Nanobody variants against a DUF1330 domain-containing protein

The target was a DUF1330 domain-containing protein from Pseudomonadota.

Target sequence: MAAYVIGALTVHHTDWQQEYGAKMPALIQKHGGKLLARAPAGQLEGEALLHGLTVMIEFPTQAQAQAWHADPEHLPLRKLRQGGSHMDMMLVDGL

Starting nanobody, numbered sequentially along the chain: EVQLLESGGGEVQPGGSLRLSCAASGFTIRYNIMSWYRQAPGKQREWVSTIDSRDRTWYAESVKGRFTISRDNAKNTLYLQMSSLRAEDTAVYYCAKLDPNASNPFLASMSWGQGTLVTVKP

Co-folded model of the target and the binder:
Amino acid sequence: MAAYVIGALTVHHTDWQQEYGAKMPALIQKHGGKLLARAPAGQLEGEALLHGLTVMIEFPTQAQAQAWHADPEHLPLRKLRQGGSHMDMMLVDGL
Amino acid sequence: EVQLLESGGGEVQPGGSLRLSCAASGFTIRYNIMSWYRQAPGKQREWVSTIDSRDRTWYAESVKGRFTISRDNAKNTLYLQMSSLRAEDTAVYYCAKLDPNASNPFLASMSWGQGTLVTVKP
């Protein structure tokens, strides 16, 4: 069963992004993940729920998504990202 | 086309106040992450404040408690209310809109305005 990490990213400043962008793709791939989107969400109906940059990452299983998030290698990258942004992040099971 | 036009800069005494405005066109500020940056002479551009689409706000430590970011979605205008101004606040202030980077999905970029000069007299 695929699992999806969905996040809303508010970037404050960009000086953290070069190191993050150089290292995070490999960490996602280490856990079998694939980045599907990083873009503003368009509103189709109702009140917009995801503002800012919407991030979507697919993992083959929920366990792999949780392992990616909990990976000790993620910690320094998370701190780097949090130093220049705010992320709201959730995990959703696929069908 | 995205355009950002800052105004409201000027000279002010220490302890004074100014309100900067940024008129936006080509997009709707309500759904976008908007920021203020500043650049003092001879220095790198530095982040000042950010507001997101839920009106959550963040501030650089050097301005926290003295500056307030806000917006008027009906006027498509971003504001920076500055108070208790100090000499070190002298800079060109820039309005910025966060843009996704289509060439590298892990990098965002900014669309910038032309800037407005704030001078705090010594």
């Amino acid at each position: 069963m695929a699992a999806y990490v969905i996040g809303a990213l508010t970037v404050h400043h960009t000086d953290w992004q070069q190191e993050y962008g150089a290292k995070m793709p490999a960490l996602i791939q280490k856990h079998g993940g694939k980045l599907l989107a990083r873009a503003p969400a368009g509103q189709l109906e109702g009140e917009a729920l995801l503002h800012g940059l919407t991030v979507m990452i697919e993992f083959p299983t929920q366990a792999q998504a949780q392992a990616w998030h909990a990976d000790p290698e993620h910690l320094p990258l998370r701190k780097l990202r949090q130093g220049g942004s705010h992320m709201d992040m959730m995990l959703v099971d696929g069908l | 086309e995205v355009q950002l036009l800052e105004s409201g800069g000027g000279e002010v005494q220490p302890g004074g106040s100014l309100r900067l405005s940024c008129a936006a066109s080509g997009f709707t500020i309500r759904y976008n992450i908007m920021s203020w940056y500043r650049q003092a002479p001879g220095k790198q551009r530095e982040w000042v404040s950010t507001i997101d689409s839920r009106d959550r706000t963040w501030y650089a430590e050097s301005v926290k408690g003295r500056f307030t970011i806000s917006r008027d979605n009906a006027k498509n205008t971003l504001y920076l209310q500055m108070s208790s101004l100090r000499a070190e606040d002298t800079a060109v202030y820039y309005c910025a809109k966060l843009d996704p980077n289509a060439s590298n999905p892990f990098l965002a970029s900014m669309s910038w305005g032309q800037g407005t000069l704030v001078t705090v007299k010594p």

The structures and binding effects described here, however plausible, were computed and not measured.

The first variant, p.Trp58Asn + p.Phe106Leu, seemed to hurt predicted binding, and the starting design remained the incumbent. In the binder's CDR2, Trp58 had rested against target Thr10, His12 and His86, while Phe106 in CDR3 had met a largely helical patch of target Tyr20, Gly21, Met24, Pro25, Ile28 and Leu35. The variant could not be placed reliably on the target. Lost aromatic surface was a plausible cause, but neither mutation could be blamed individually.

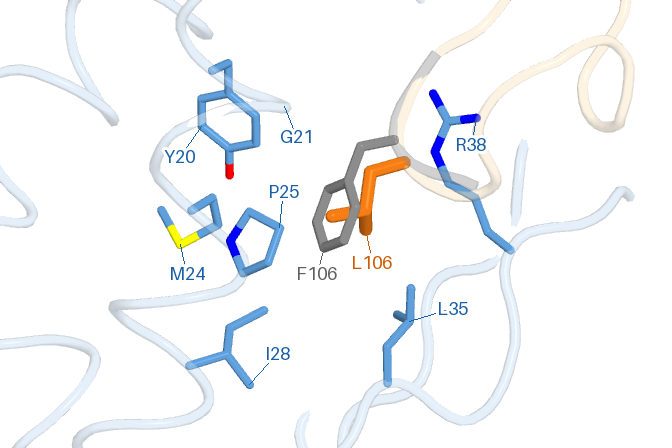
The p.Phe106Leu site, with the old side chain in gray, the new one in orange, and target residues including Tyr20, Met24 and Ile28 in blue. Only one of the repeated predictions is pictured each time, with dashes for its possible hydrogen bonds; the text goes by what most predictions agree on, which may be fewer bonds.

The binder carrying p.Trp58Leu + p.Pro105Ala was predicted to underperform the incumbent. Besides replacing Trp58, it removed a CDR3 proline that had touched target Leu35 and hydrogen-bonded through its backbone to target Arg38. No dependable binding geometry emerged, and the two effects could not be separated.

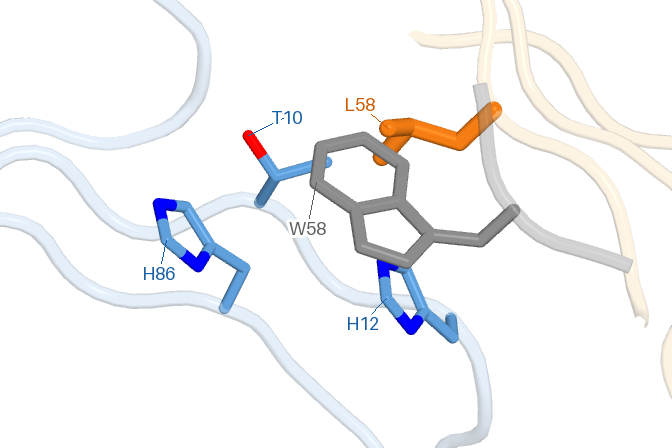
The p.Trp58Leu site beside target Thr10, His12 and His86.

By prediction, p.Thr50Asn left the binder holding the target less tightly. Thr50 in CDR2 had lain against target His12. The more polar amide may have suited that spot less well, although the modelled complex was too uncertain to show this.

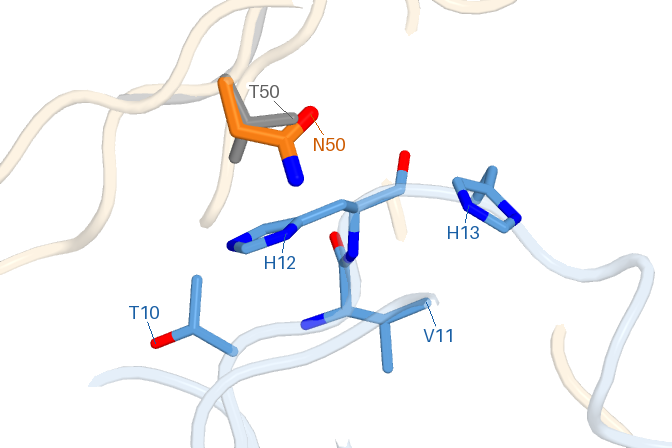
The p.Thr50Asn variant laid onto the earlier design's pose, with target Thr10, Val11, His12 and His13.

The expected affinity of the p.Leu107Glu variant stayed about level with the incumbent, which was retained. Like leucine, glutamate at this CDR3 position leaned on target Gln17 and made a backbone hydrogen bond to target Arg38, so neither contact appeared to require a hydrophobic side chain. Elsewhere, binder Leu98 lost touch with target Leu53.

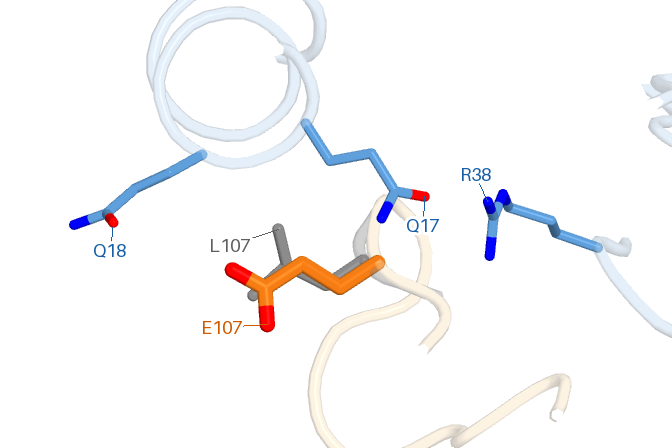
The p.Leu107Glu site with target Gln17, Gln18 and Arg38.

In silico, the affinity of the p.Phe106Trp + p.Ala108Asp variant improved greatly, and it became the incumbent. Binder Trp106 set a larger ring against the same target residues that phenylalanine had covered. Binder Asp108 kept alanine's backbone hydrogen bond to target Gln17, added packing and a side-chain hydrogen bond there, and formed a salt bridge with target Arg38. These gains apparently outweighed the loss of contacts from binder Leu98, Pro100 and Leu107 to target Leu53, Pro40 and Arg38, respectively. Each mutation's share of the benefit was unresolved.

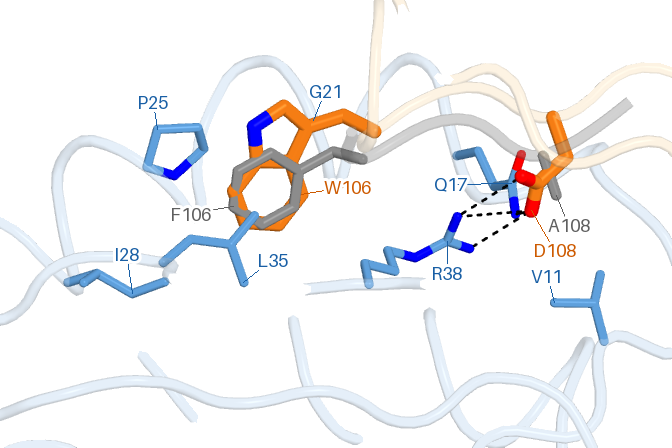
The p.Phe106Trp + p.Ala108Asp sites among target residues including Gln17, Pro25, Ile28 and Arg38.

The p.Asp52Asn change seemed to help modelled binding and was carried forward. Asp52 in CDR2 had only grazed target Thr10 and His51, whereas asparagine hydrogen-bonded to both and settled against Thr10. An amide can donate hydrogen bonds as well as accept them, which may explain its advantage over a carboxylate of similar size. Nearby, binder Ser53 gained a hydrogen bond to the backbone of target Gly52, and binder Arg56 gained one to target His86.

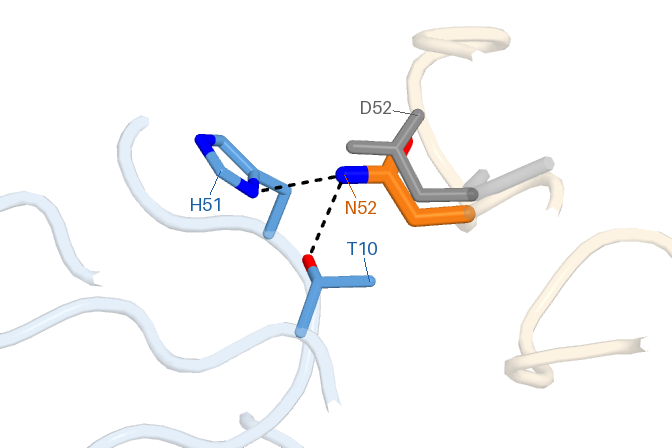
The p.Asp52Asn site with target Thr10 and His51.

With p.Arg56Tyr, the binder roughly matched the incumbent in predicted binding, and the mutation was not kept. Arg56 in CDR2 had hydrogen-bonded to target His51 and His86 and paired with the charge of target Asp88. Tyrosine preserved only the packing against His51. The polar links may have contributed little on balance, since charged groups must shed water to form them.

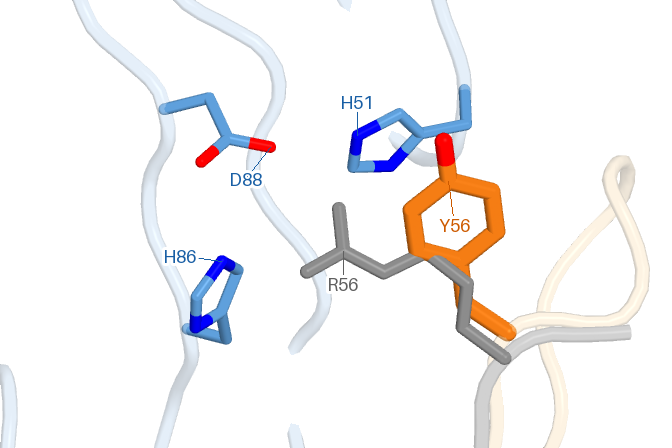
The p.Arg56Tyr site with target His51, His86 and Asp88.

As computed, p.Pro100Ala left the binder attached about as tightly, so proline stayed. Pro100 in CDR3 had rested on target Leu53, which alanine scarcely reached. The proline's contact therefore appeared to be worth little.

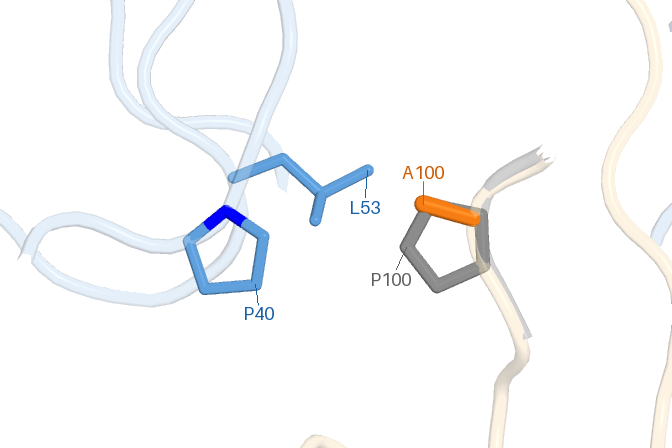
The p.Pro100Ala site near target Pro40 and Leu53.

The predicted affinity of the p.Trp58Thr variant sank far below that of the incumbent. The indole had spanned target Thr10, His12 and His86, but threonine merely brushed Thr10 and His12. Packing was also lost between binder Trp47 and target His13, and between binder Asn52 and target Thr10. Made alone, this mutation suggested that the broad ring both covered the target and steadied neighbouring contacts.

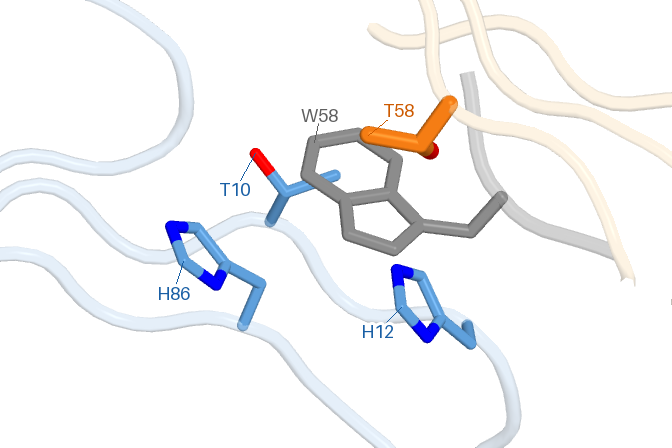
The p.Trp58Thr site facing target Thr10, His12 and His86.

In silico, affinity declined with p.Asp108Arg. The binder lost its salt bridge to target Arg38 and its side-chain hydrogen bond to target Gln17, and some CDR2 contacts with target His51 and Gly52 disappeared. Arginine instead reached the backbone of target Arg38 and lay against target Leu53, while binder Trp106 and Met110 gained contacts with target Arg38 and Thr14, respectively. These additions apparently did not make up for replacing a complementary charge with a like one.

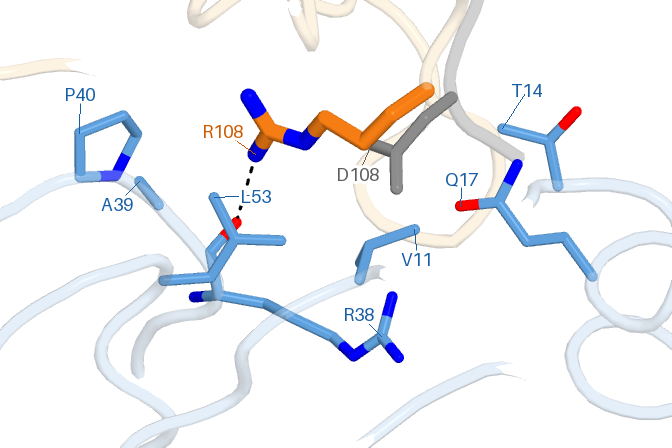
The p.Asp108Arg site among target residues including Gln17, Arg38 and Leu53.

The p.Leu98Val change seemed to weaken computed binding. Both side chains at this CDR3 position touched Val11 on a target strand, so the contacts did not explain the decline. The shorter, beta-branched valine may simply have fitted less snugly.

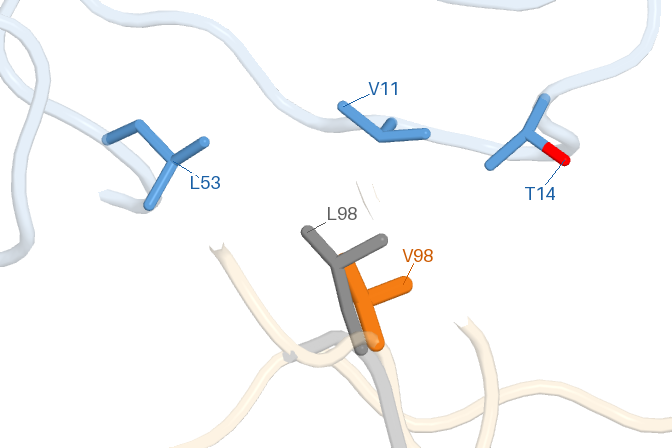
The p.Leu98Val site with target Val11, Thr14 and Leu53.

The binder carrying p.Pro100Leu outperformed the incumbent in predicted binding and replaced it. Leucine met target Leu53, just as proline had, so no new partner accounted for the gain. Since alanine had made little difference, removing proline was unlikely to be enough, and the longer nonpolar side chain perhaps covered Leu53 more fully.

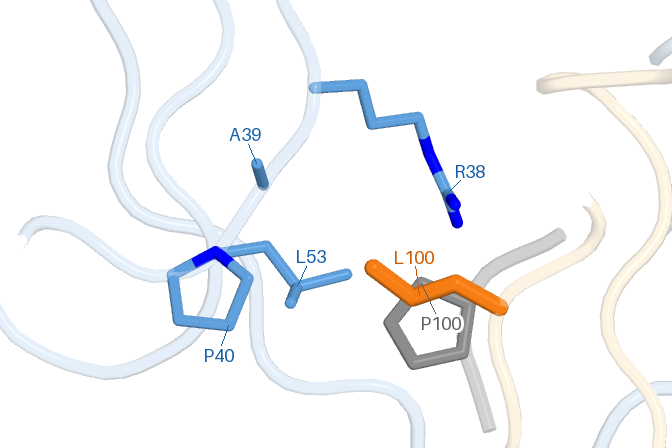
The p.Pro100Leu site with target Arg38, Ala39, Pro40 and Leu53.

By prediction, p.Tyr31Ile left binding essentially as tight as before, and it was not adopted. Neither residue at this CDR1 position made lasting contact with the target, consistent with a site outside the working interface.

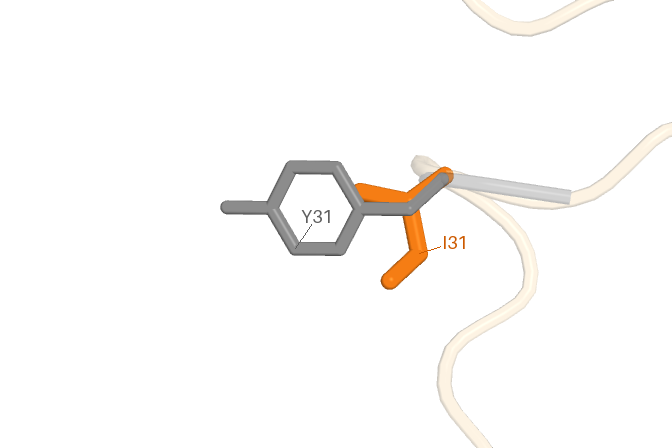
The p.Tyr31Ile site, with no target residue close enough to be drawn.

The expected affinity of the p.Arg54Met + p.Trp106Leu variant fell below that of the incumbent. In CDR2, methionine gave up arginine's hydrogen bond to the backbone of target Ala48, though it still touched Ala48 and His51 and added target Leu50. Binder Leu106 reached only Gly21 and Pro25 of the target patch that tryptophan had covered, and binder Pro105 parted from target Leu35. The shrunken hydrophobic contact was a plausible cause, but the mutation at position 54 could also have contributed.

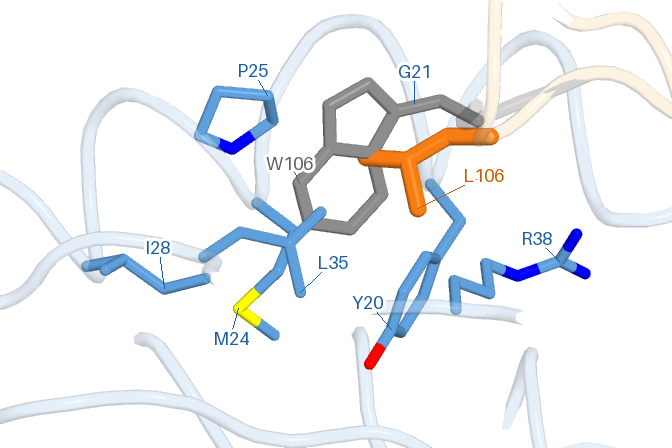
The p.Trp106Leu site among target residues including Gly21, Met24, Pro25 and Leu35.

In silico, the affinity of the p.Asp108Leu variant dropped steeply. Leucine kept only the backbone hydrogen bond to target Gln17, forfeiting aspartate's other contacts with Gln17 and its salt bridge to target Arg38. Binder Leu100 gained contact with target Pro40, while binder Ser53 lost its bond to target Gly52. Together with the milder decline for arginine, which could still hydrogen-bond, this suggested a site that favored polar groups, especially an acid.

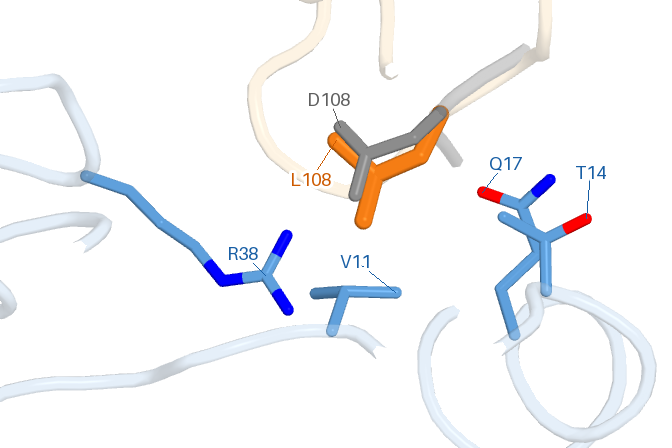
The p.Asp108Leu site with target Val11, Thr14, Gln17 and Arg38.

The p.Tyr31Trp change seemed to do little to predicted binding, and tyrosine was retained. Tyrosine had held no stable contact, and even the larger indole only skimmed target Pro40, again suggesting a peripheral position.

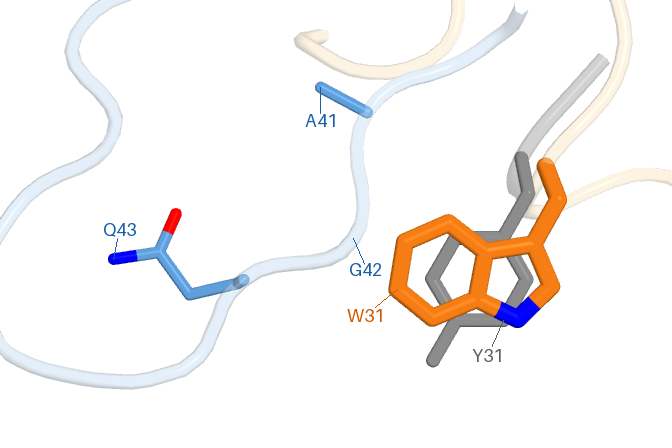
The p.Tyr31Trp site near target Ala41, Gly42 and Gln43.

With p.Ser35Gln + p.Trp58Lys, the binder fell far short of the incumbent in modelled binding. Ser35 in CDR1 had hardly met target His12, and glutamine hydrogen-bonded to the backbone of target Val11. Lysine touched target His51 and hydrogen-bonded to target His86, but abandoned tryptophan's packing on Thr10 and His12. Binder Ile33 shifted from target Thr10 to Pro40, and framework residues Tyr37 and Trp47 left target His13 for other contacts. The result agreed with the other Trp58 replacements, although a cost from Gln35 could not be excluded.

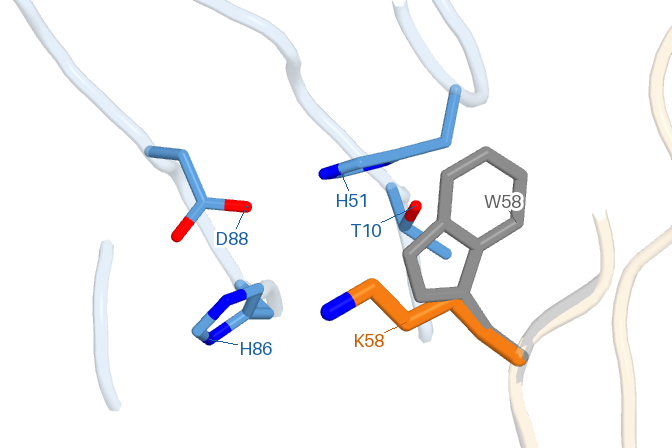
The p.Trp58Lys site, with the old binder laid onto the new pose, beside target Thr10, His51, His86 and Asp88.

As computed, p.Leu98Asp left the binder holding the target far less tightly. Leucine had sat against target Val11, which aspartate hardly touched, and placing a charge beside that nonpolar side chain was probably costly. Although binder Leu100 gained contacts with target Ala39 and Pro40, binder Ile33 and Pro105 separated from target Leu53 and Leu35, respectively, and binder Asp108 lost its side-chain hydrogen bond to target Gln17.

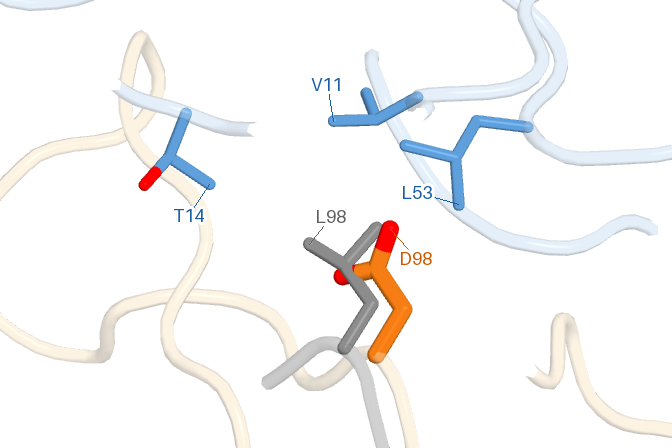
The p.Leu98Asp site with target Val11, Thr14 and Leu53.

The predicted affinity of the p.Leu107Thr variant stayed close to that of the incumbent, which kept its place. Threonine made only glancing contact with target Gln17, where leucine had packed. As with glutamate earlier, the identity of this side chain appeared to matter little.

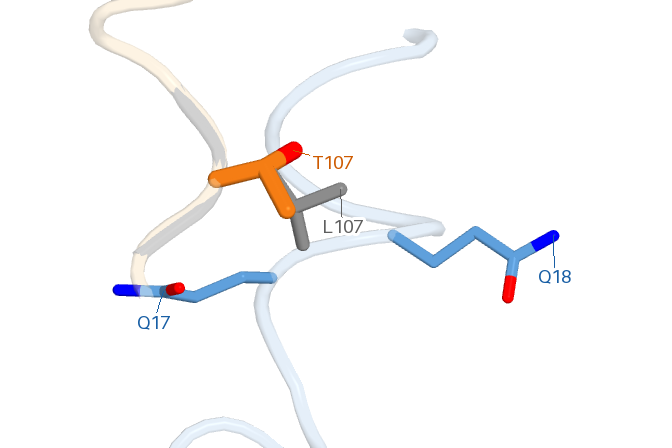
The p.Leu107Thr site beside target Gln17 and Gln18.

The best design overall carried p.Asp52Asn + p.Pro100Leu + p.Phe106Trp + p.Ala108Asp. It was predicted to bind far better than the starting nanobody, and its interface was modelled with confidence.

Final sequence: EVQLLESGGGEVQPGGSLRLSCAASGFTIRYNIMSWYRQAPGKQREWVSTINSRDRTWYAESVKGRFTISRDNAKNTLYLQMSSLRAEDTAVYYCAKLDLNASNPWLDSMSWGQGTLVTVKP

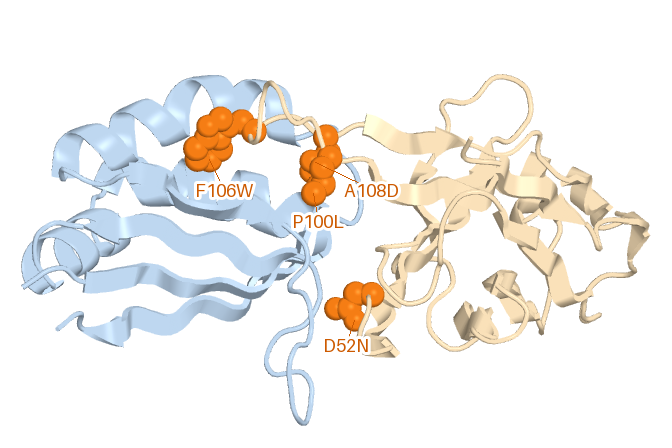
The whole final complex, with the target in pale blue, the binder in pale orange, and side chains that differ from the start as orange spheres.

Taken together, the predictions favored a binder with broad nonpolar contacts and well-placed polar groups. In CDR2, they favored tryptophan at position 58 over target Thr10, His12 and His86, a neutral amide at 52 to hydrogen-bond with target Thr10 and His51, and threonine over asparagine at 50. In CDR3, they favored leucine at 98 against target Val11, leucine at 100 against target Leu53, and aspartate at 108 to engage target Gln17 and Arg38. A large aromatic at 106 appeared to suit the target's helical patch, although that position was only ever changed alongside another.

The predictions disfavored giving up the ring at binder position 58, shortening the side chain or introducing an acid at 98, and placing a hydrophobic or positive residue at 108. Binder positions 31, 56 and 107 tolerated the replacements tried and offered the most apparent freedom, even where, as at 56, a salt bridge was lost.